Student: The target is CB1 cannabinoid receptor-interacting protein 1 from Tetranychidae, possibly just one domain of it: MGESRNNFKITLTIRSANDNDIYFKRDGKRFDCEHTIKLLVEASYHFTITIKPSLPLQSVSVCGIGVSVTDLSQQETDGSKYTFSWSSTKINPSKKKDRTNVQLLFQFQDGLTLVLPLQVKFYRPEETDHLVWGSPLNHVEYNCMVKPGQTYVDIVKEIFR

The starting minibinder is: MDYVTRQVKKYRGLIEELMAEIERAGKEELANRLAAIDEDLDDLSLEYFAARRAARGGPPPPREMRRFMRELEGIIRQYNQLARDFERSLRQ

Modelled complex:
Amino acid sequence: MGESRNNFKITLTIRSANDNDIYFKRDGKRFDCEHTIKLLVEASYHFTITIKPSLPLQSVSVCGIGVSVTDLSQQETDGSKYTFSWSSTKINPSKKKDRTNVQLLFQFQDGLTLVLPLQVKFYRPEETDHLVWGSPLNHVEYNCMVKPGQTYVDIVKEIFR
Amino acid sequence: MDYVTRQVKKYRGLIEELMAEIERAGKEELANRLAAIDEDLDDLSLEYFAARRAARGGPPPPREMRRFMRELEGIIRQYNQLARDFERSLRQ
């Protein structure tokens, strides 16, 4: 039995299709997640996921909808790297004091499943001054583990940087 | 720039500065309270600018304007109380 996948690190980067910075804010314990990512409705986003050590990917879905994945793992010396795009079409702007869960579902070739639940506040296209009300988000780091016999990935710690 | 817009901009800056200080001091409960105040200000600002757009850039109707002023004053009071609580916590 291989032991190389008991602990690993995942780095998630999000960029707008227009290459604008993505922002986040602290929510503490008021919602399920400590931090909230700020996005626009009716916009396109590019995601990059880096996984160390390597973990071959089968598929990705966002909010239950499959997306095309590009494998860029050649750029990594001891890991995997993938990119995919998603559009926030058919999502309504967030209501007052509310958050939307955007779930990223990763299926790996060895049968492991990873769910990254993103807590998001969605803004209207004309609300760009409020979109940037927060801190720039360079990436999110996830410290992960898989117990023997387990088919899903546990997220031990998440860090917004 | 009108009064509500000026106050929102002012307190957004003050909240940002205070949050940095609270986090450096490790005062997690105060940081959570300040995050709630920040959310209230963000939501008030979104509602106010939506009302300004509905009024085509003019002032909102007087009844709405009184509500915005009351809510803004409440947020400012909460900020000031939290700032005092933080200063008190540093003397311990």
């Amino acid at each position: 039995m291989g032991e190389s996948r008991n602990n690993f690190k995942i780095t998630l980067t999000i960029r707008s299709a227009n290459d604008n910075d993505i922002y986040f804010k602290r929510d503490g314990k008021r919602f399920d997640c400590e931090h909230t990512i700020k996005l626009l409705v009716e916009a396109s986003y590019h995601f990059t996921i880096t996984i160390k050590p390597s973990l071959p990917l089968q598929s990705v879905s966002v909010c239950g909808i499959g997306v095309s994945v590009t494998d860029l793992s050649q750029q990594e010396t001891d890991g995997s790297k993938y990119t995919f795009s998603w559009s926030s079409t058919k999502i309504n702007p967030s209501k007052k004091k509310d958050r939307t869960n955007v779930q990223l579902l990763f299926q790996f070739q060895d049968g492991l499943t990873l769910v990254l639940p993103l807590q998001v506040k969605f803004y209207r296209p004309e609300e760009t001054d409020h979109l940037v009300w927060g801190s720039p988000l360079n990436h999110v780091e996830y410290n992960c583990m898989v117990k023997p016999g387990q088919t899903y990935v546990d997220i031990v710690k998440e860090i917004f940087r | 720039m009108d009064y509500v817009t000026r106050q929102v901009k002012k307190y957004r800056g003050l909240i940002e500065e205070l949050m940095a200080e609270i986090e450096r001091a490790g005062k997690e409960e105060l940081a959570n309270r300040l995050a709630a105040i920040d959310e209230d200000l963000d939501d008030l600002s979104l509602e106010y600018f939506a009302a300004r757009r509905a009024a085509r850039g003019g002032p909102p109707p007087p009844r709405e304007m009184r509500r915005f002023m009351r809510e803004l004053e409440g947020i400012i009071r909460q900020y000031n109380q939290l700032a005092r609580d933080f200063e008190r916590s540093l003397r311990q």

All the structures and outcomes here are computed, and none is measured.

The first round changes the binder's leucine 46 to isoleucine. The leucine, in helix 2, rests against the target's Tyr123, Glu127 and His130. Which is predicted to bind more strongly, the variant or the starting baseline?

Tutor: The baseline. Isoleucine still reaches Tyr123 and His130 but loses Glu127. It branches closer to the backbone than leucine, so it may fit this patch less well.

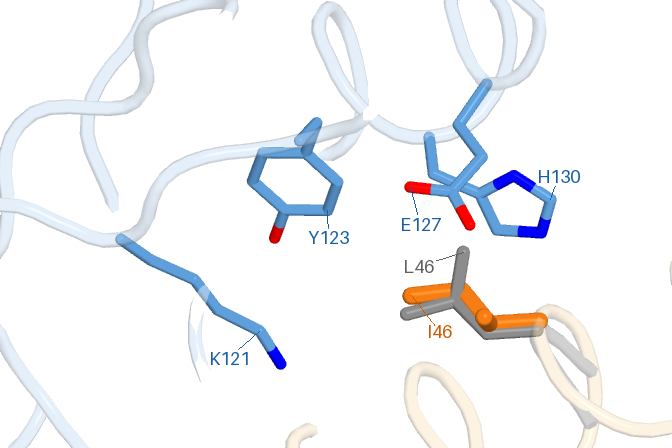
Leucine 46 to isoleucine beside the target's Tyr123, Glu127 and His130, with the old side chain gray, the new one orange and target residues blue. In every panel, a dashed line is a polar contact in that particular model; the text counts only contacts that most of the models share.

Student: The binder's Asp43 touches the target's Lys96, hydrogen-bonds to the Lys97 backbone and forms a salt bridge with Lys121. What does aspartate 43 to asparagine do to the modelled complex?

Tutor: It weakens it. Asparagine hydrogen-bonds to Lys121 and the Lys96 backbone, but cannot form a salt bridge, and the binder's Asp40 also loses its bridge to Lys97. In this design, giving up a negative charge among lysines seems costly.

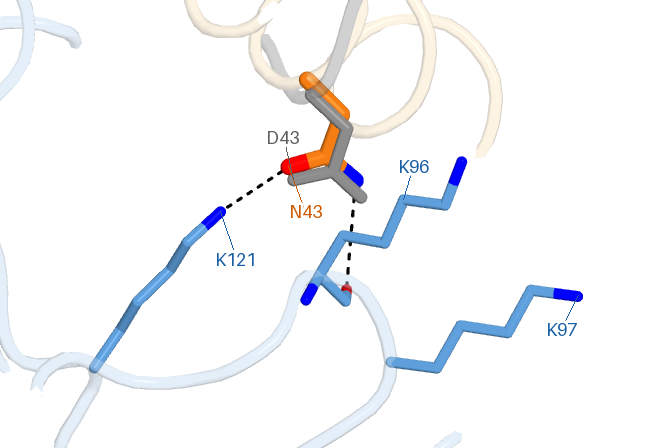
Aspartate 43 to asparagine, with the target's Lys96, Lys97 and Lys121.

Student: Now combine aspartate 43 to asparagine with asparagine 32 to lysine, alanine 35 to valine and glutamate 39 to threonine. The binder's Asn32 and Ala35 meet the target's Arg26, Ala35 also meets Arg30, and Glu39 pairs with Lys25, Arg99 and Lys121. Would predicted binding suffer?

Tutor: Yes, severely, and the binder can no longer be placed reliably. Removing acids and adding a lysine opposite such a positive surface is a plausible cause, though no single change can be blamed.

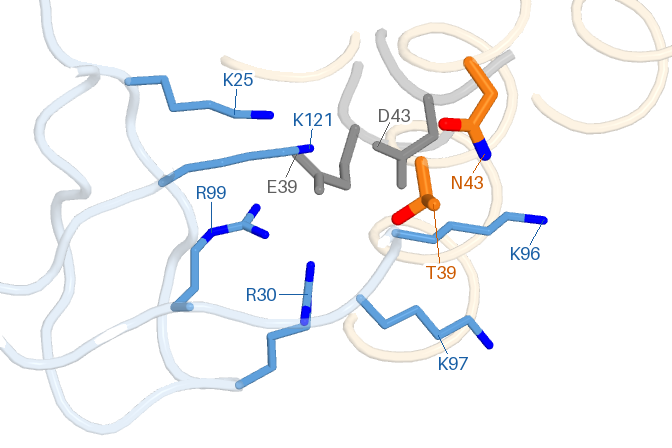
Glutamate 39 to threonine and aspartate 43 to asparagine, with the target's Lys25, Arg30, Lys96, Lys97, Arg99 and Lys121.

Student: Next come arginine 12 to lysine, aspartate 40 to asparagine, serine 45 to glycine and leucine 46 to methionine. On the target, Arg12 contacts Val132 and Trp133, Asp40 pairs with Lys97, Ser45 meets His130 and Trp133, and Leu46 lies against Tyr123, Glu127 and His130. How does this rank against the baseline?

Tutor: The baseline is predicted to bind far more strongly. The variant's position is too uncertain to read contacts from. Glycine can destabilize a helix and asparagine removes a charge, but their effects can't be separated from the rest.

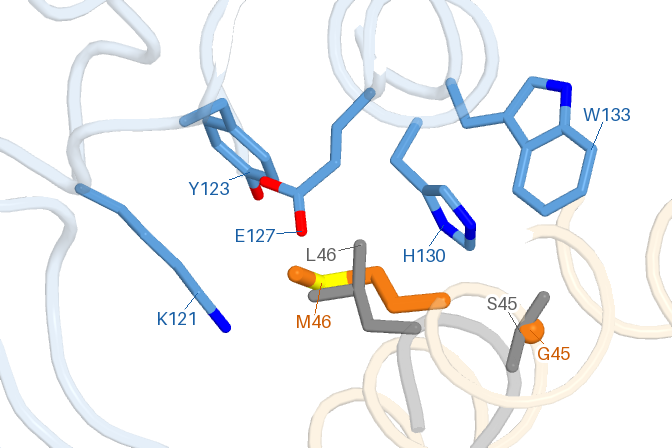
Leucine 46 to methionine and serine 45 to glycine, with the target's Tyr123, Glu127, His130 and Trp133.

Student: Take aspartate 43 to asparagine and leucine 46 to isoleucine together, adding asparagine 32 to aspartate and phenylalanine 49 to aspartate. Asn32 hydrogen-bonds to the target's Arg26, and Phe49 leans on its His130. What happens to the predicted strength of the complex?

Tutor: It rises, and this becomes the baseline. The binder's Asp32 forms a salt bridge with Arg26, hydrogen-bonds to the Lys29 backbone and touches Arg30. Asp49 hydrogen-bonds to His130, Asn43 to Lys121, and Ile46 now reaches Glu127. The binder's Glu39 gains a bridge to Arg30, although it and Asp42 lose theirs to Lys25.

The added acids may suit this basic surface, but the credit belongs to the group. It includes two changes that were unfavorable alone, so context matters.

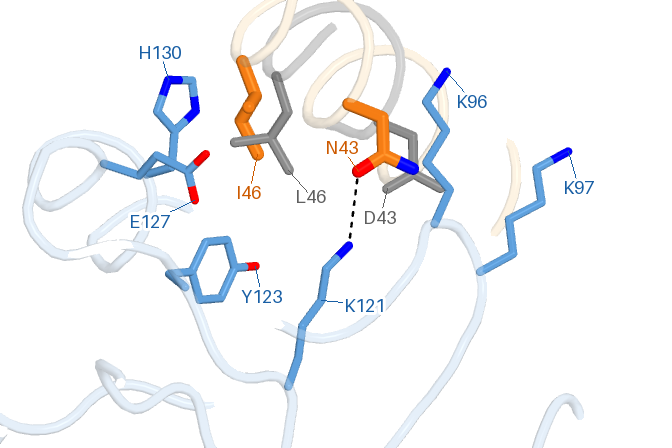
Leucine 46 to isoleucine and aspartate 43 to asparagine, with the target's Lys96, Lys121, Tyr123, Glu127 and His130.

Student: In helix 1, the binder's Val8 touches the target's Trp133. With valine 8 to tyrosine, would binding be expected to suffer?

Tutor: Yes, it would. Tyrosine still touches Trp133, but distant contacts rearrange: the binder's Asp32 loses the Lys29 backbone, and its Glu39 trades Arg30 and Lys97 for Lys25. Perhaps the bulky ring shifts how the binder sits.

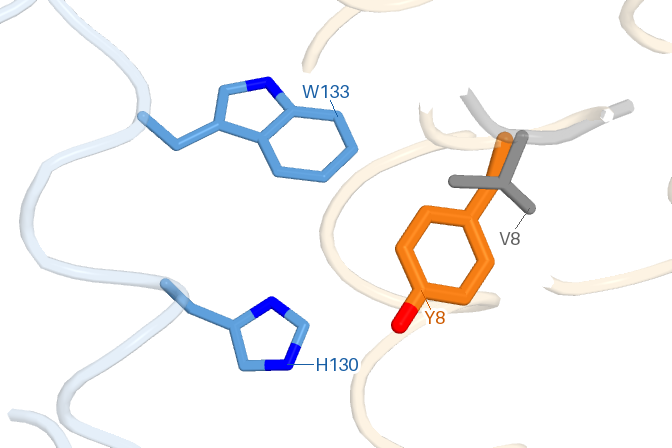
Valine 8 to tyrosine, with the target's His130 and Trp133.

Student: The binder's Leu41 also lies against Trp133, from helix 2. Rank leucine 41 to alanine against the baseline.

Tutor: The baseline is stronger in the prediction. Alanine keeps the contact, but a methyl group probably covers much less of the tryptophan ring than leucine does.

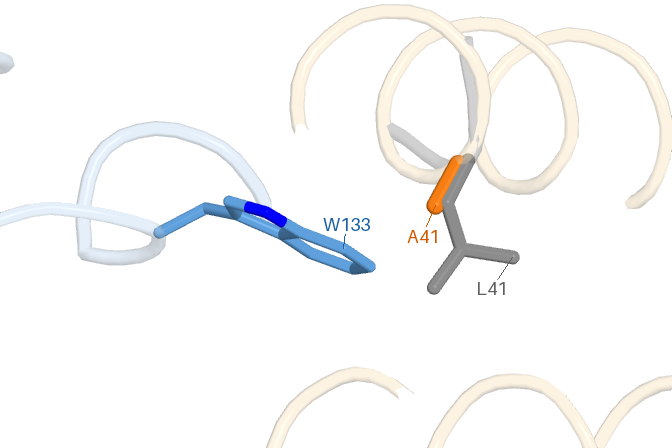
Leucine 41 to alanine, with the target's Trp133.

Student: The binder's Arg12 touches that same tryptophan and hydrogen-bonds to the target's Val132 backbone. What does arginine 12 to leucine do to the computed strength?

Tutor: Nothing notable, so arginine stays. Leucine keeps the Trp133 contact without the hydrogen bond. Elsewhere, the binder's Asp38 loses its bond to Trp133, while Glu39 gains one to the Lys97 backbone. Nonpolar contact may be enough at position 12.

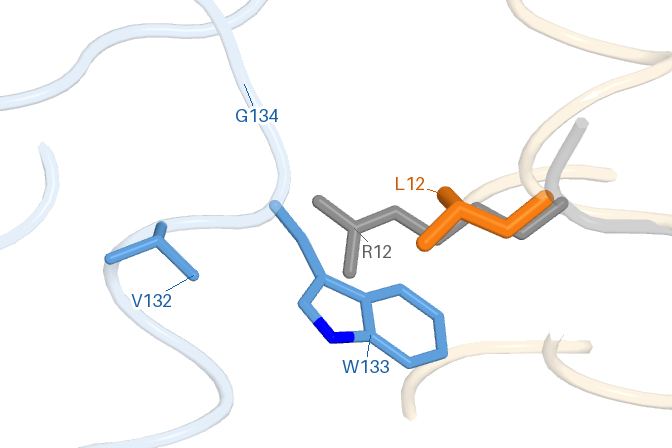
Arginine 12 to leucine, with the target's Val132, Trp133 and Gly134.

Student: The binder's Asp42 hydrogen-bonds to the target's Tyr123 and His130 and touches Trp133. Would aspartate 42 to glutamate hurt predicted binding?

Tutor: No, it would improve it, and the change is carried forward. Glutamate forms salt bridges with the target's Lys25, Lys38 and Lys121, keeps Tyr123 and Trp133, and gives up the bond to His130. That histidine now bonds to the binder's Ser45 rather than Asp49. The extra methylene probably lets the same charge reach further into the lysine cluster.

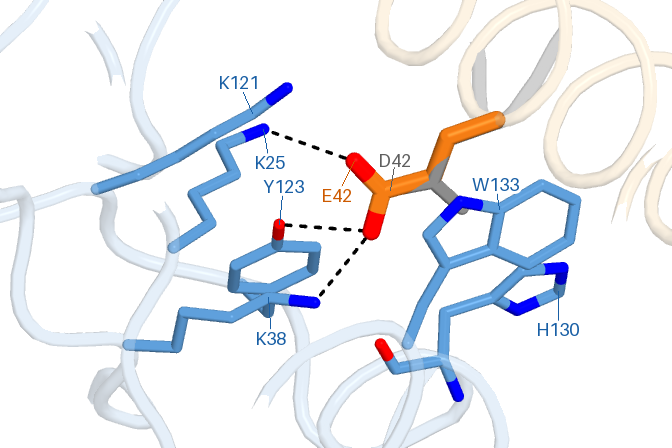
Aspartate 42 to glutamate, with the target's Lys25, Lys38, Lys121, Tyr123, His130 and Trp133.

Student: The binder's Ile46 sits against the target's Tyr123, Glu127 and His130. Which is predicted to be stronger, isoleucine 46 to valine or the baseline?

Tutor: The baseline. Valine gains a backbone hydrogen bond to His130 but loses Tyr123, and the binder's Glu42 loses its bridge to Lys121. One carbon shorter, valine seems too small to span the patch.

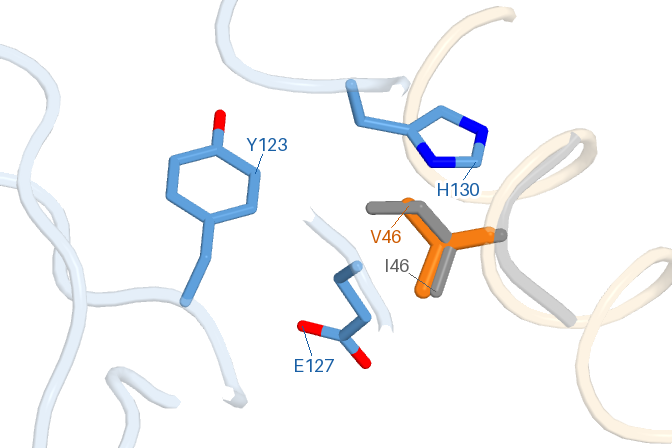
Isoleucine 46 to valine, with the target's Tyr123, Glu127 and His130.

Student: The binder's Glu47 lies along the target's Lys96 and forms a salt bridge with it. How does glutamate 47 to aspartate affect the modelled complex?

Tutor: It makes little difference, and glutamate stays. Aspartate loses the close packing but keeps the bridge. A flexible lysine can presumably meet either acid.

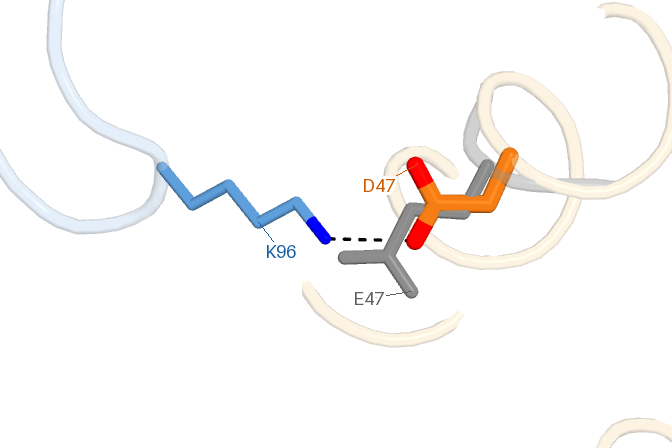
Glutamate 47 to aspartate, with the target's Lys96.

Student: In helix 1, the binder's Met19 now only grazes the target's Arg26. Would methionine 19 to glutamine set back predicted binding?

Tutor: No, it would hold steady, and the baseline stands. Glutamine is just as marginal a contact. Arg26 loses its links to the binder's Glu23 and Ala31 backbone, which suggests that those are dispensable here.

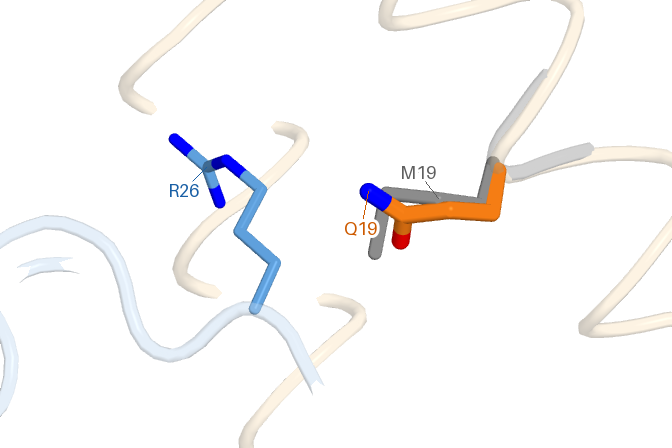
Methionine 19 to glutamine, with the target's Arg26.

Student: Suppose we keep Glu42 but make aspartate 32 to asparagine, asparagine 43 to aspartate, isoleucine 46 to leucine and aspartate 49 to phenylalanine. On the target, Asp32 meets Arg26, Lys29 and Arg30, Asn43 meets Lys96 and Lys121, Ile46 spans its patch, and Asp49 touches His130. How does that reversal rank?

Tutor: The two look equivalent in the prediction, so the baseline is kept. Asn32 has only a hydrogen bond to Arg26, while Asp43 regains the Lys121 salt bridge and Glu42 loses it. Leu46 and Phe49 touch the same residues as those they replace. With Glu42 present, the group's earlier advantage is no longer evident, perhaps because the acids partly substitute for each other.

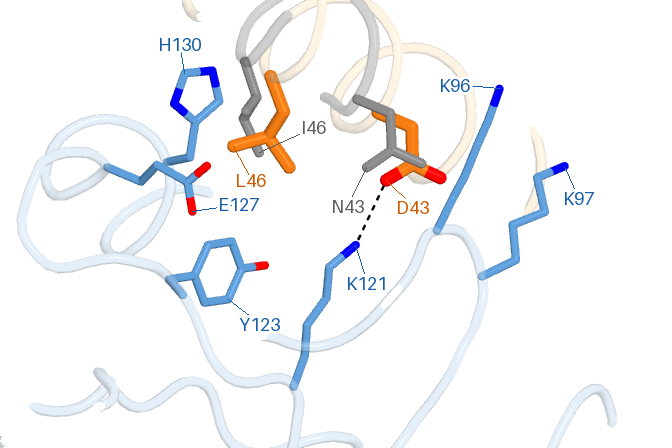
Isoleucine 46 to leucine and asparagine 43 to aspartate, with the target's Lys96, Lys121, Tyr123, Glu127 and His130.

Student: The baseline's Asn43 touches the target's Lys96 and hydrogen-bonds to Lys121. What does asparagine 43 to serine do to the predicted complex?

Tutor: It weakens it. Serine still touches Lys96 but appears too short to bond to Lys121, which both asparagine and aspartate can reach.

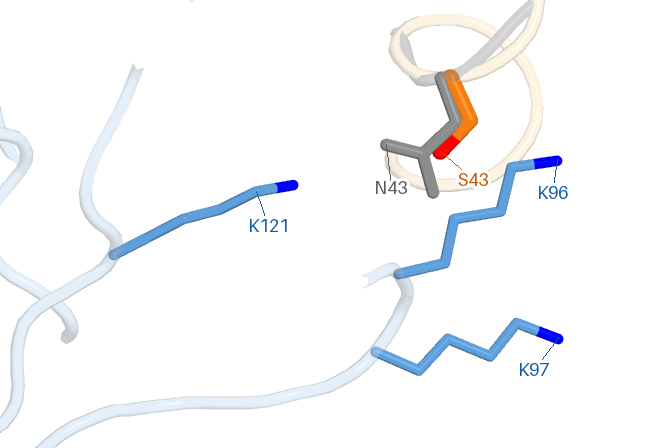
Asparagine 43 to serine, with the target's Lys96, Lys97 and Lys121.

Student: The binder's Met1, in the loop at its tip, has no lasting contact with the target. Would methionine 1 to proline harm predicted binding?

Tutor: No, the prediction actually improves, and this becomes the baseline. Proline makes no stable contact either, so the contacts don't explain the gain.

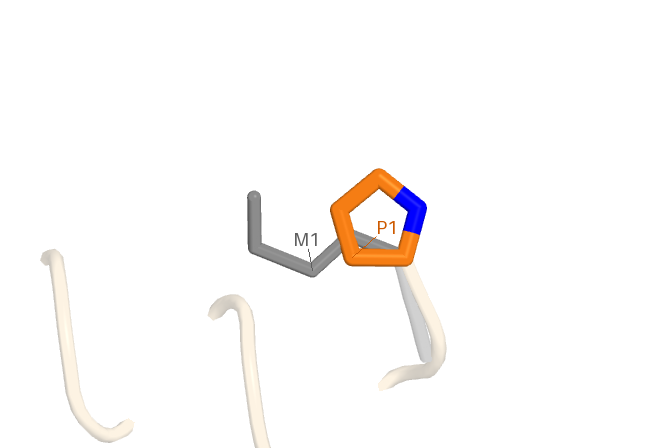
Methionine 1 to proline, with no target residue close enough to be drawn.

Student: In helix 2, the binder's Ala35 just brushes the target's Arg26 and Arg30. Which is expected to bind more strongly, alanine 35 to leucine or the baseline?

Tutor: The baseline. Leucine presses against Arg26 and Asp27, and the binder's Glu28 gains a salt bridge to Lys29, but Asp32 loses its bridge to Arg26. A bulky nonpolar group probably crowds this charged spot.

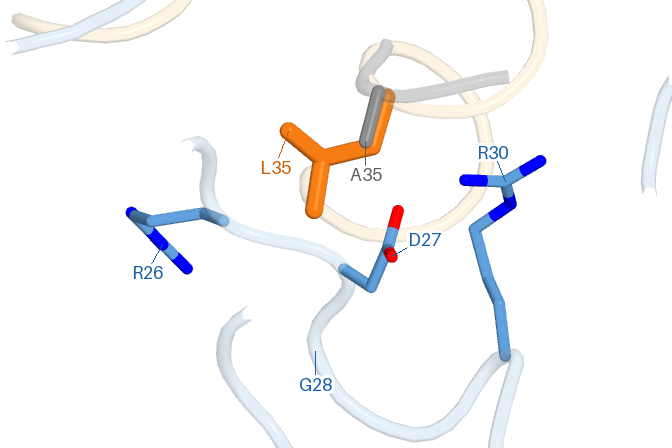
Alanine 35 to leucine, with the target's Arg26, Asp27, Gly28 and Arg30.

Student: Which design comes out best overall?

Tutor: The one carrying Pro1, Asp32, Glu42, Asn43, Ile46 and Asp49, which is predicted to bind far more strongly than the start: PDYVTRQVKKYRGLIEELMAEIERAGKEELADRLAAIDEDLENLSIEYDAARRAARGGPPPPREMRRFMRELEGIIRQYNQLARDFERSLRQ

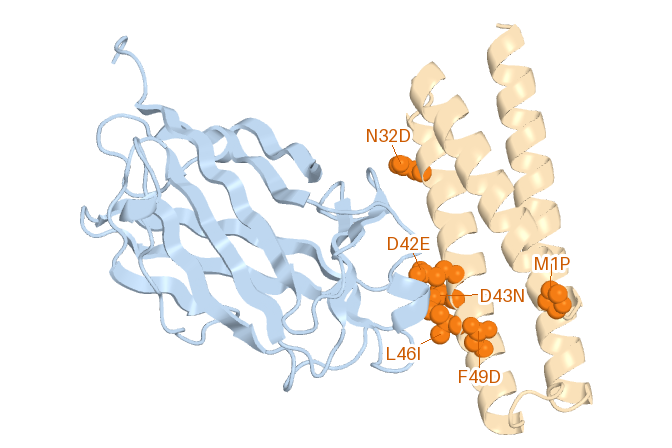
The whole final complex, with the target pale blue, the binder pale orange and side chains that differ from the start as orange spheres.

Student: So what does this target want from a binder?

Tutor: The predictions favor an acidic face on helix 2, set against the target's lysines and arginines. The clearest lesson is glutamate at binder position 42, reaching Lys25, Lys38 and Lys121. Around it, Glu39 pairs with Lys25, Arg30, Arg99 and Lys121, Asp40 with Lys97, and Asp32 with Arg26, though none of these is changed alone. Either acid serves at 47, and position 43 favors asparagine or aspartate, depending on its neighbors.

They also favor well-fitted nonpolar contact: the binder's Val8 and Leu41 against the target's Trp133, and leucine or isoleucine at 46, again depending on context, across Tyr123, Glu127 and His130. Positions 12 and 19 tolerate the replacements tried, and proline is favored at 1 for no visible reason.

The changes to avoid, by these predictions, are added bulk at 8 or 35, smaller side chains at 41, 43 or 46, and combinations that strip negative charge from the binding face.